The target is the archaeal cell division protein SepF.

Target sequence: MQKESEKTIYLKAYPIKSYEEVKKVKDDVQAGNIVIIRFTPLVKKSLDELSKSVEELYKFVMSTGGDIARLGEDRIVITPPGIRIYREGGLKY

Starting nanobody, numbered sequentially along the chain: QVQLQESGGGLVQPGGSLRLSCAASGFTDDTVVMSWVRQAPGEGREWVSSIFLRSGRTYYDDSVKGRFTIARDNVKNTLYLLMDSLKSDDTAVYYCTTLSLYDRRLRLDVVWGQGTQVTVSS

Backbone model:
Amino acid sequence: MQKESEKTIYLKAYPIKSYEEVKKVKDDVQAGNIVIIRFTPLVKKSLDELSKSVEELYKFVMSTGGDIARLGEDRIVITPPGIRIYREGGLKY
Amino acid sequence: QVQLQESGGGLVQPGGSLRLSCAASGFTDDTVVMSWVRQAPGEGREWVSSIFLRSGRTYYDDSVKGRFTIARDNVKNTLYLLMDSLKSDDTAVYYCTTLSLYDRRLRLDVVWGQGTQVTVSS
Repeated sequence: MQKESEKTIYLKAYPIKSYEEVKKVKDDVQAGNIVIIRFTPLVKKSLDELSKSVEELYKFVMSTGGDIARLGEDRIVITPPGIRIYREGGLKY
Repeated sequence: QVQLQESGGGLVQPGGSLRLSCAASGFTDDTVVMSWVRQAPGEGREWVSSIFLRSGRTYYDDSVKGRFTIARDNVKNTLYLLMDSLKSDDTAVYYCTTLSLYDRRLRLDVVWGQGTQVTVSS
């Protein structure tokens, strides 16, 4: 009898310090995890890099069917397909 | 739409002080951070200080920590940068910026003022 493997979904929370780190965020979400990024280091480094990072993550979510939203004052949450971010009043694309 | 106008720059001797002001209008609940960013001649833009509007949490570049103070007057919608112990390396155009993060379609918007010149002459 073959036991079905358990798949752990991680909630990963970390700062994003450069635009280049967007790849890590996308890889973590593509692996099926929920990622919460703190964008304060990018505010300190470059508002242009922050803008590029947010735009790229939004496009990533649109292409994968996941979800993305602001969480508090300095965080963004990104989810894989099948995990939606609940919004009071129901936000739609 | 957010509009920003800086003032208070000028010529000052090393060790002197200045107070920069940034008059702001058009804020919404989506505006999350105000910052000061500076640019010296021939250099890229350098972040100086930020204040998160909801919490009031402040951050400073190491080069200005202890010498500069960011503050906000919520009644006047004015951002300040109090600069003490000025050095020649502080010579730059100082820009006020806002960062808005809109939830509806997750959109980031950055607004820049026109800048105010600070010159620290030795």

All structures and binding effects described here are predicted by computation and have not been measured in the laboratory.

## Trial 1: L106I

The replacement L106I alters a leucine in the nanobody's CDR3 that lies against target V54, I68, A69, R70 and I76. Predicted affinity is about the same as that of the parent, the best design so far, and the starting sequence keeps that role.

Isoleucine still touches target I68, A69 and R70 but no longer reaches V54 or I76. The site seems to accept a differently branched hydrophobic side chain, even with less extensive contact.

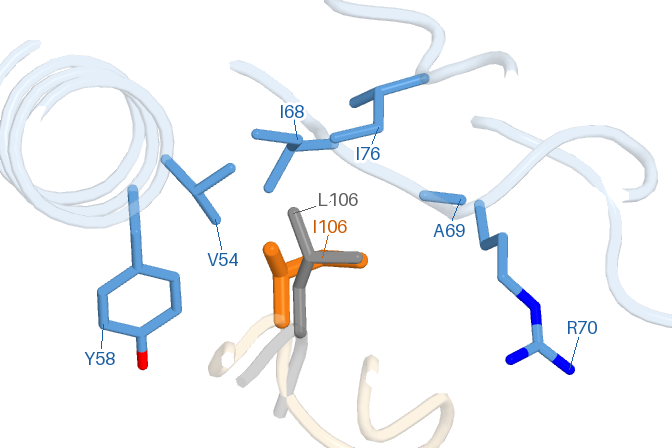
L106I is shown with the old side chain in gray, the new one in orange, and target V54, Y58, I68, A69, R70 and I76 in blue. Only one of the repeated predictions is pictured each time, with dashes for its possible hydrogen bonds; the discussion ignores those that don't recur across predictions.

## Trial 2: D103Y

D103 in CDR3 forms a hydrogen bond to the backbone of target R70, and D103Y puts an aromatic ring in its place. Predicted affinity holds steady, and the parent keeps D103.

The tyrosine rests against target R70 without making that bond. Either the new packing compensates, or the bond contributes little.

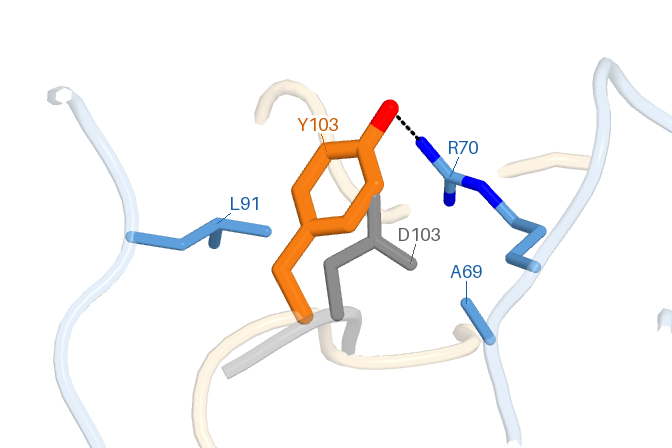
D103Y is shown beside target A69, R70 and L91.

## Trial 3: F52K

F52K substitutes lysine for a CDR2 phenylalanine that contacts target T40, E73 and D74. Predicted affinity falls sharply, and the replacement is discarded.

Lysine looks well matched to this acidic loop: it touches target E73 and D74, forms a salt bridge with D74 and hydrogen-bonds to T40. These interactions probably cannot repay the loss of a broad, rigid ring and the cost of stripping water from a charged group.

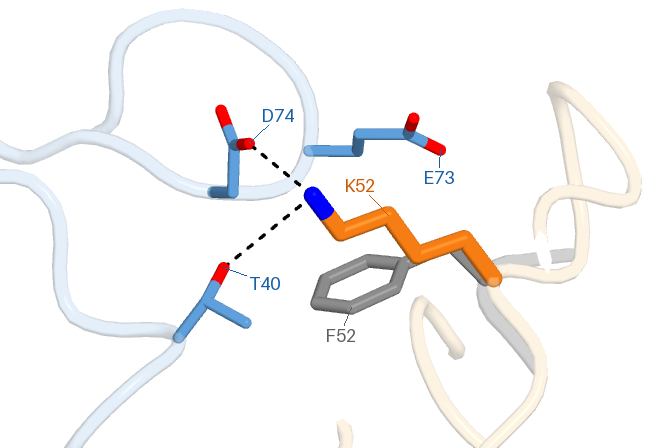
F52K is shown with target T40, E73 and D74.

## Trial 4: L108I

In CDR3, L108 sits against L50, S51 and V54 on a target helix. With L108I, predicted affinity is essentially unchanged, so the parent stands.

Isoleucine meets the same target residues, which suggests that this surface is insensitive to where the side chain branches.

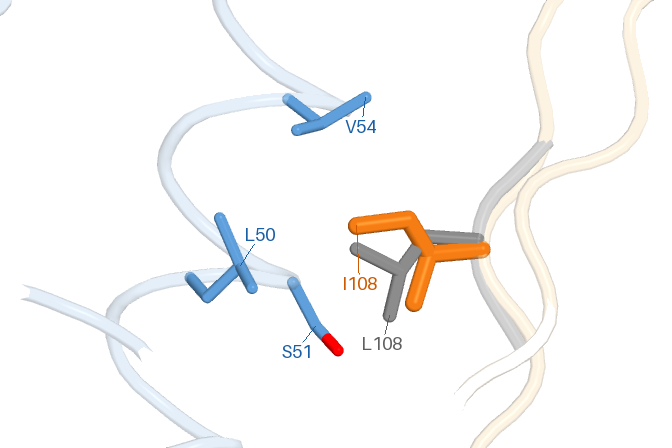
L108I is shown next to target L50, S51 and V54.

## Trial 5: V32Y

V32Y enlarges a CDR1 valine that touches target R70. The result is a large fall in predicted affinity, and V32 stays.

The tyrosine contacts target F39, R70 and E73 and hydrogen-bonds to the E73 backbone. Meanwhile, binder L101 loses contact with target F39 and I76, and binder D103 loses its bond to the target R70 backbone. The ring apparently makes its own contacts at the expense of more valuable ones in CDR3.

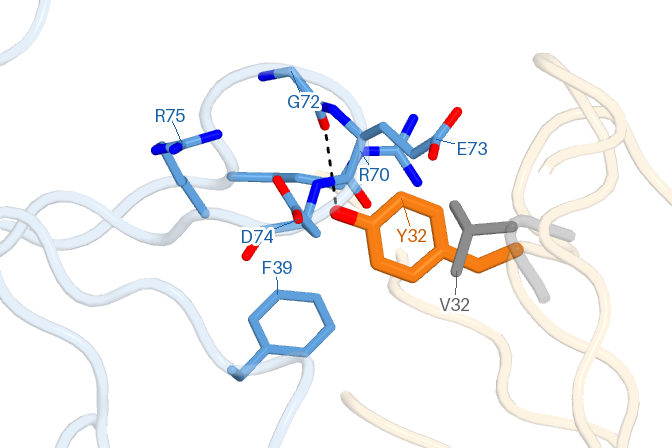
V32Y is shown among target F39, R70, G72, E73, D74 and R75.

## Trial 6: V110K

V110 in CDR3 makes a hydrophobic contact with target L47, and V110K introduces a long, positively charged side chain there. Predicted affinity falls steeply, so the parent retains valine.

Lysine keeps the contact with target L47 and adds a salt bridge to D48, while binder V33 comes against target V43. An exposed salt bridge is often worth little, and it may be a poor trade for a compact nonpolar group beside the target leucine.

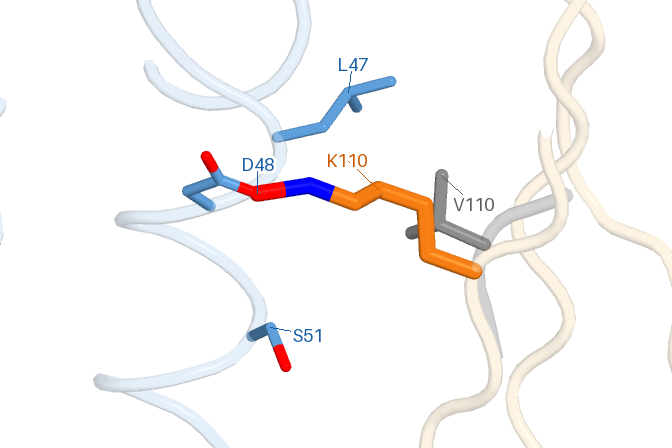
V110K is shown with target L47, D48 and S51.

## Trial 7: S35Y

S35Y replaces a small CDR1 serine that only grazes target V43. Predicted affinity falls far below that of the parent, and the variant is set aside.

The tyrosine reaches target L47, but binder V110 loses its own contact with that leucine. A salt bridge also appears between binder D30 and target R70. A likely reading is that the ring is too bulky for this space and shifts the nanobody against the helix.

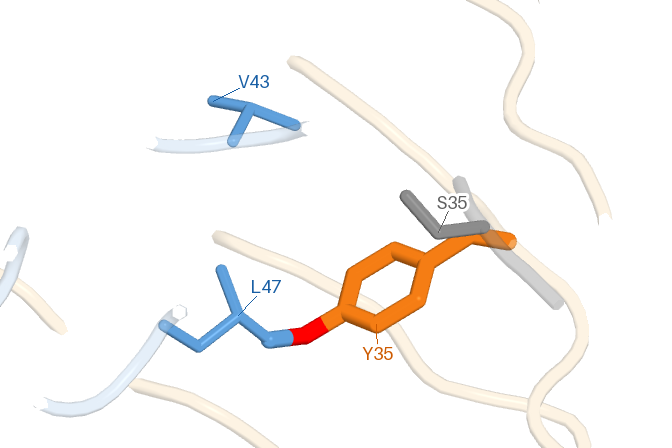
S35Y is shown near target V43 and L47.

## Trial 8: S50I

Binder S50, in CDR2, also makes only glancing contact with target V43. When S50I makes it larger and hydrophobic, predicted affinity falls markedly, and the parent keeps serine.

Isoleucine lies against target V43 and K44, so the contacts alone do not explain the loss. The branched side chain may crowd a spot where the two proteins already approach closely.

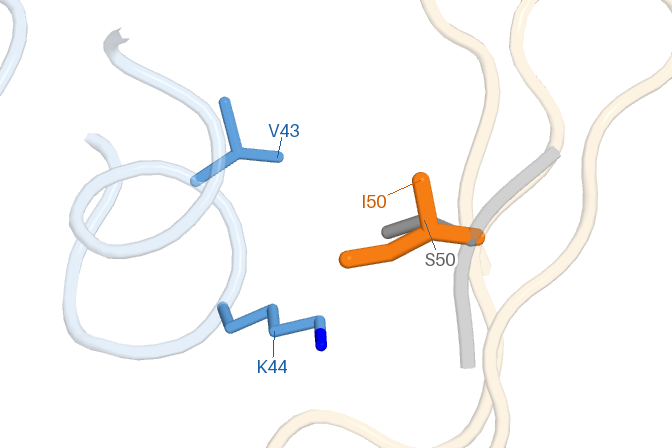
S50I is shown beside target V43 and K44.

## Trial 9: F52Q

F52Q exchanges the CDR2 ring that covers target T40, E73 and D74 for a neutral, polar side chain. Predicted affinity falls, and F52 remains.

Glutamine retains only the contact with target E73, and binder Y59 loses target T40. New interactions appear elsewhere: binder D30 forms a salt bridge with target R70, while binder V32 and R54 engage target E73. They do not make up the difference, which suggests that losing the ring is costly even when no charge is introduced.

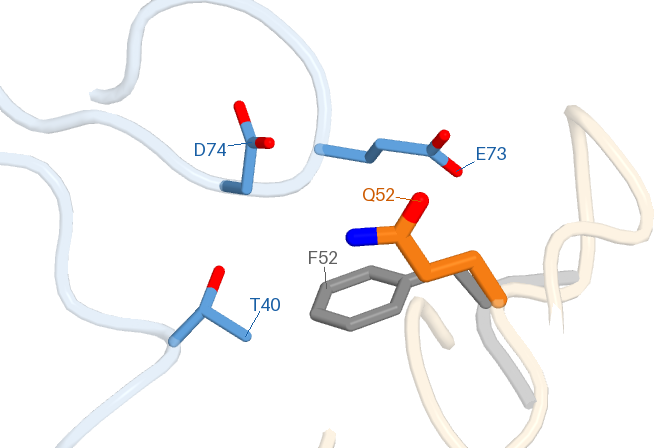
F52Q is shown with target T40, E73 and D74.

## Trial 10: T58I

T58 in CDR2 has no persistent contact with the target, and T58I makes it nonpolar. Predicted affinity rises, and this variant becomes the parent.

Isoleucine makes no persistent target contact either, so the contacts offer no explanation. An indirect effect on the shape of CDR2 or on neighboring binder Y59 is possible.

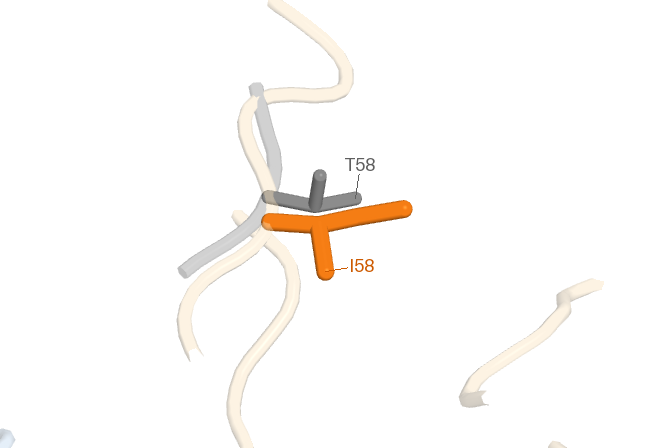
T58I is shown with no target residue close enough to be drawn.

## Trial 11: S35Y

S35Y is now made in the parent carrying T58I, where the CDR1 serine still just brushes target V43. Predicted affinity again falls sharply, and the replacement is dropped.

This time tyrosine touches target V43 and L47 and hydrogen-bonds to the V43 backbone, while binder T97 loses contact with target L47. In both backgrounds the ring takes over from another partner of that leucine, which supports the idea that position 35 has little spare room.

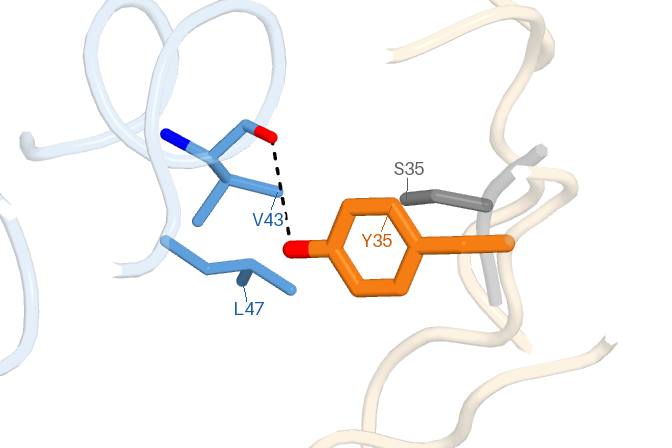
S35Y is shown with target V43 and L47.

## Trial 12: R105P

R105P places proline in CDR3 at an arginine that hydrogen-bonds to target Y58. A rise in predicted affinity follows, and the new parent carries both T58I and R105P.

Proline rests against target Y58. Nearby, binder D103 trades its bond to the target R70 backbone for a salt bridge with target R87. Because proline restricts backbone motion, it may hold the loop in a favorable shape, although the altered contacts could also contribute.

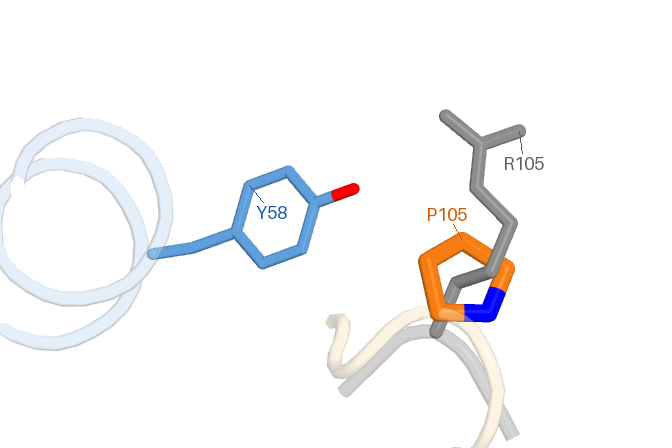
R105P is shown next to target Y58.

## Trial 13: F52R

F52R puts arginine at the CDR2 position where phenylalanine meets target T40, E73 and D74. Predicted affinity falls by a wide margin, leaving the parent as it is.

Arginine forms salt bridges with target E73 and D74 but loses T40, and binder V32 gains contact with target E73. As with lysine, complementary charge appears unable to substitute for the fit of the aromatic ring.

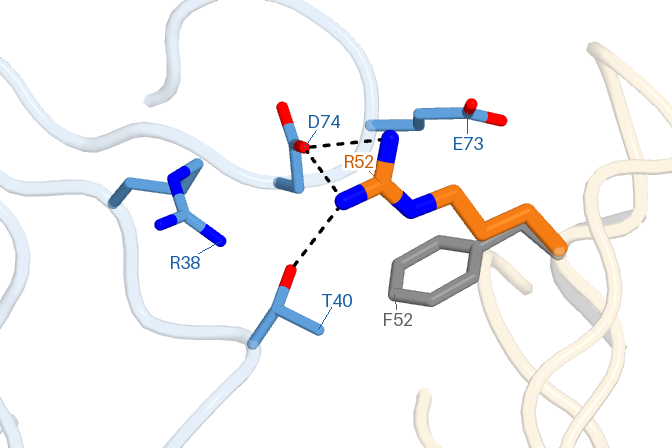
F52R is shown among target R38, T40, E73 and D74.

## Trial 14: R54Y

In the parent, R54 of CDR2 only skims target E73 and Y93. R54Y leaves predicted affinity about level and is not carried forward.

Tyrosine hydrogen-bonds to target R70 and lies against E73, with which it also shares a backbone hydrogen bond. Binder V32 touches target E73 as well. These additions may lie at the rim of the interface, where water competes effectively for polar groups.

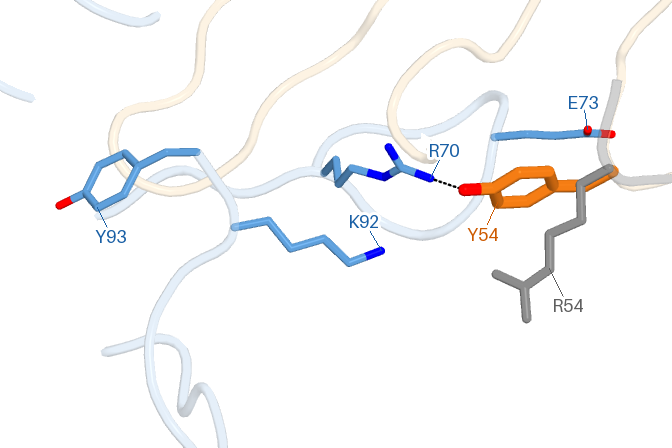
R54Y is shown with target R70, E73, K92 and Y93.

## Trial 15: R54G

R54G removes the same CDR2 side chain, along with its light contact with target E73 and Y93. There is no appreciable change in predicted affinity, and the parent keeps arginine.

Glycine makes a backbone hydrogen bond to target E73, and binder V32 gains contact with that glutamate. The salt bridge between binder D103 and target R87 disappears. Since arginine, tyrosine and glycine fare alike, the side chain at position 54 probably contributes little.

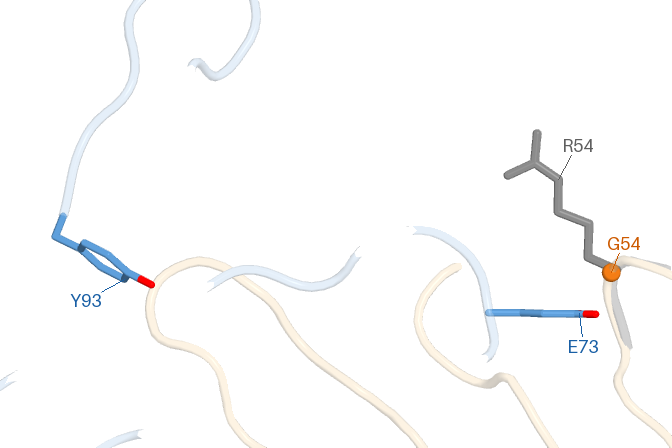
R54G is shown near target E73 and Y93.

## Trial 16: L106W

L106W brings a much larger side chain to the CDR3 position that contacts target V54, I68, A69, R70 and I76. Predicted affinity stays about where it is, so L106 is retained.

Tryptophan gains target Y58 and gives up R70, while binder V32 meets target F39. Within CDR3, L101 loses its backbone hydrogen bond to target R70, P105 loses target Y58, and L108 loses target L50. The larger hydrophobic surface may roughly offset the disturbance to its neighbors.

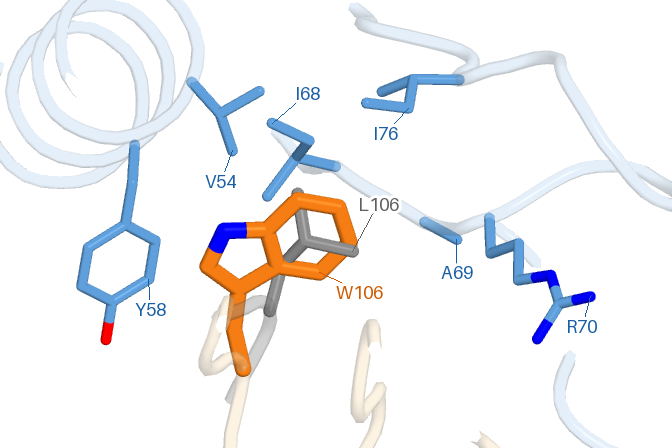
L106W is shown among target V54, Y58, I68, A69, R70 and I76.

## Trial 17: L108H

L108H introduces a polar ring where the CDR3 leucine touches target L50, S51 and V54. Predicted affinity is little changed, and the parent stands.

Histidine hydrogen-bonds to target S51 and contacts S51, V54 and E55. Binder V32 and L99 gain target F39, and binder V33 gains target V43, whereas binder L106 loses target V54. The even outcome suggests that position 108 need not reach target L50.

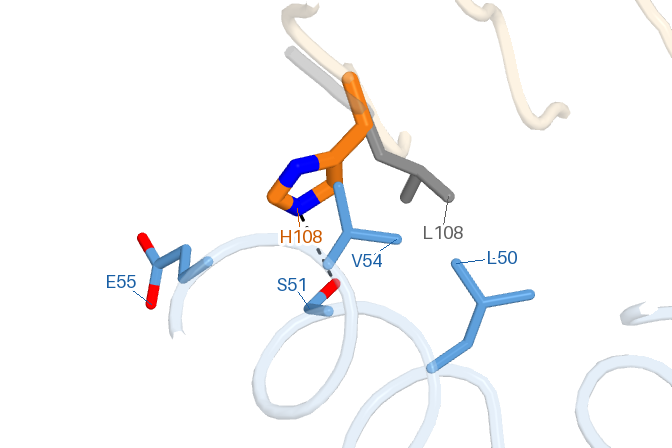
L108H is shown beside target L50, S51, V54 and E55.

## Trial 18: L108A

L108A trims the same leucine, which lies against target L50, S51 and V54, to a methyl side chain. Predicted affinity rises, and L108A joins T58I and R105P in the parent.

Alanine still touches target S51 and V54. Elsewhere, binder V33 and F52 gain contact with target V43 and binder L99 with target L47, although binder D103 loses its salt bridge to target R87. The small side chain may let the nanobody settle closer to the helix, which would explain why the bulkier isoleucine and histidine bring no such gain.

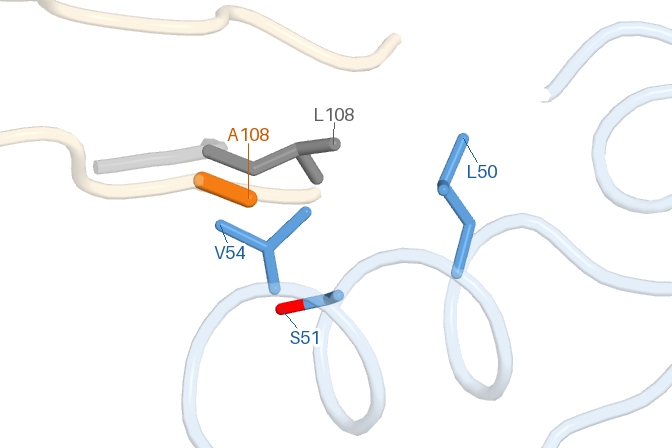
L108A is shown with target L50, S51 and V54.

## Trial 19: T97I

T97, at the base of CDR3, contacts target L47, and T97I makes it more hydrophobic. Predicted affinity remains about the same, and the replacement is not adopted.

Isoleucine preserves the contact with target L47, while binder L101 loses target I76 and binder L106 loses target A69. Any benefit from the extra nonpolar surface may be canceled by these shifts farther along the loop.

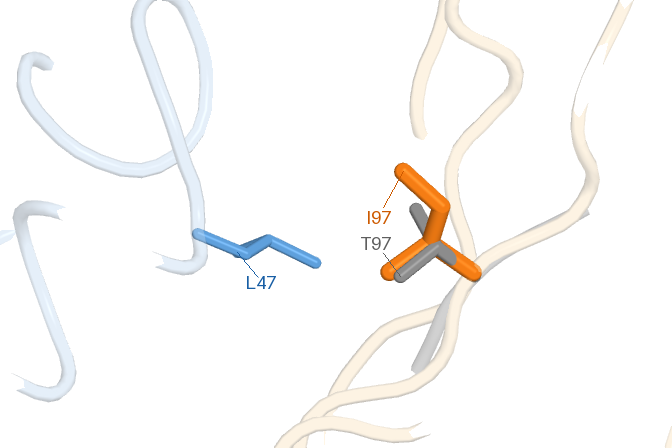
T97I is shown next to target L47.

## The resulting design

The best design in the series carries T58I, R105P and L108A. Its predicted affinity is far higher than that of the starting nanobody, and its interface is modeled with confidence.

Final sequence: QVQLQESGGGLVQPGGSLRLSCAASGFTDDTVVMSWVRQAPGEGREWVSSIFLRSGRIYYDDSVKGRFTIARDNVKNTLYLLMDSLKSDDTAVYYCTTLSLYDRPLRADVVWGQGTQVTVSS

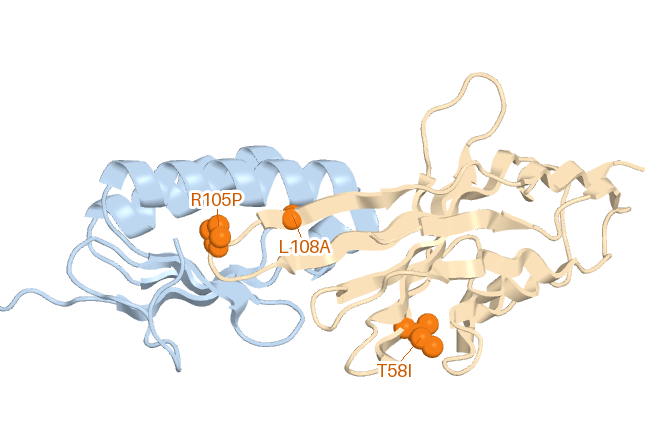
The whole final complex is shown with the target in pale blue, the binder in pale orange, and the side chains that differ from the start as orange spheres.

## What SepF wants from a binder

The predictions favor a largely hydrophobic CDR3 spread across the target's helix and adjacent strands. Binder L101 contacts target F39, V54, R70 and I76 and makes a backbone hydrogen bond to R70. Binder L106 covers target V54, I68, A69 and I76, a role that isoleucine or tryptophan fills about equally well. Binder V33, T97, L99 and V110 gather around target L47, and binder W47 and Y59 meet target K44. Among these binder residues, V33, W47, Y59, L99 and L101 are never replaced, so their importance is inferred from the modeled contacts alone.

The clearest preference is for phenylalanine at binder position 52, against target T40, V43, E73 and D74. The predictions also favor proline at binder position 105 beside target Y58, a small alanine at 108 against the helix, and isoleucine at 58, for reasons the contacts do not reveal. Binder positions 54 and 103 tolerate the alternatives tried.

The changes to avoid are added bulk at binder V32, S35 and S50, and positive charge in place of binder F52 or V110. Each creates new contacts, sometimes hydrogen bonds or salt bridges, yet predicted affinity falls sharply. On this surface, the predictions favor nonpolar side chains that fit the available space without displacing their neighbors.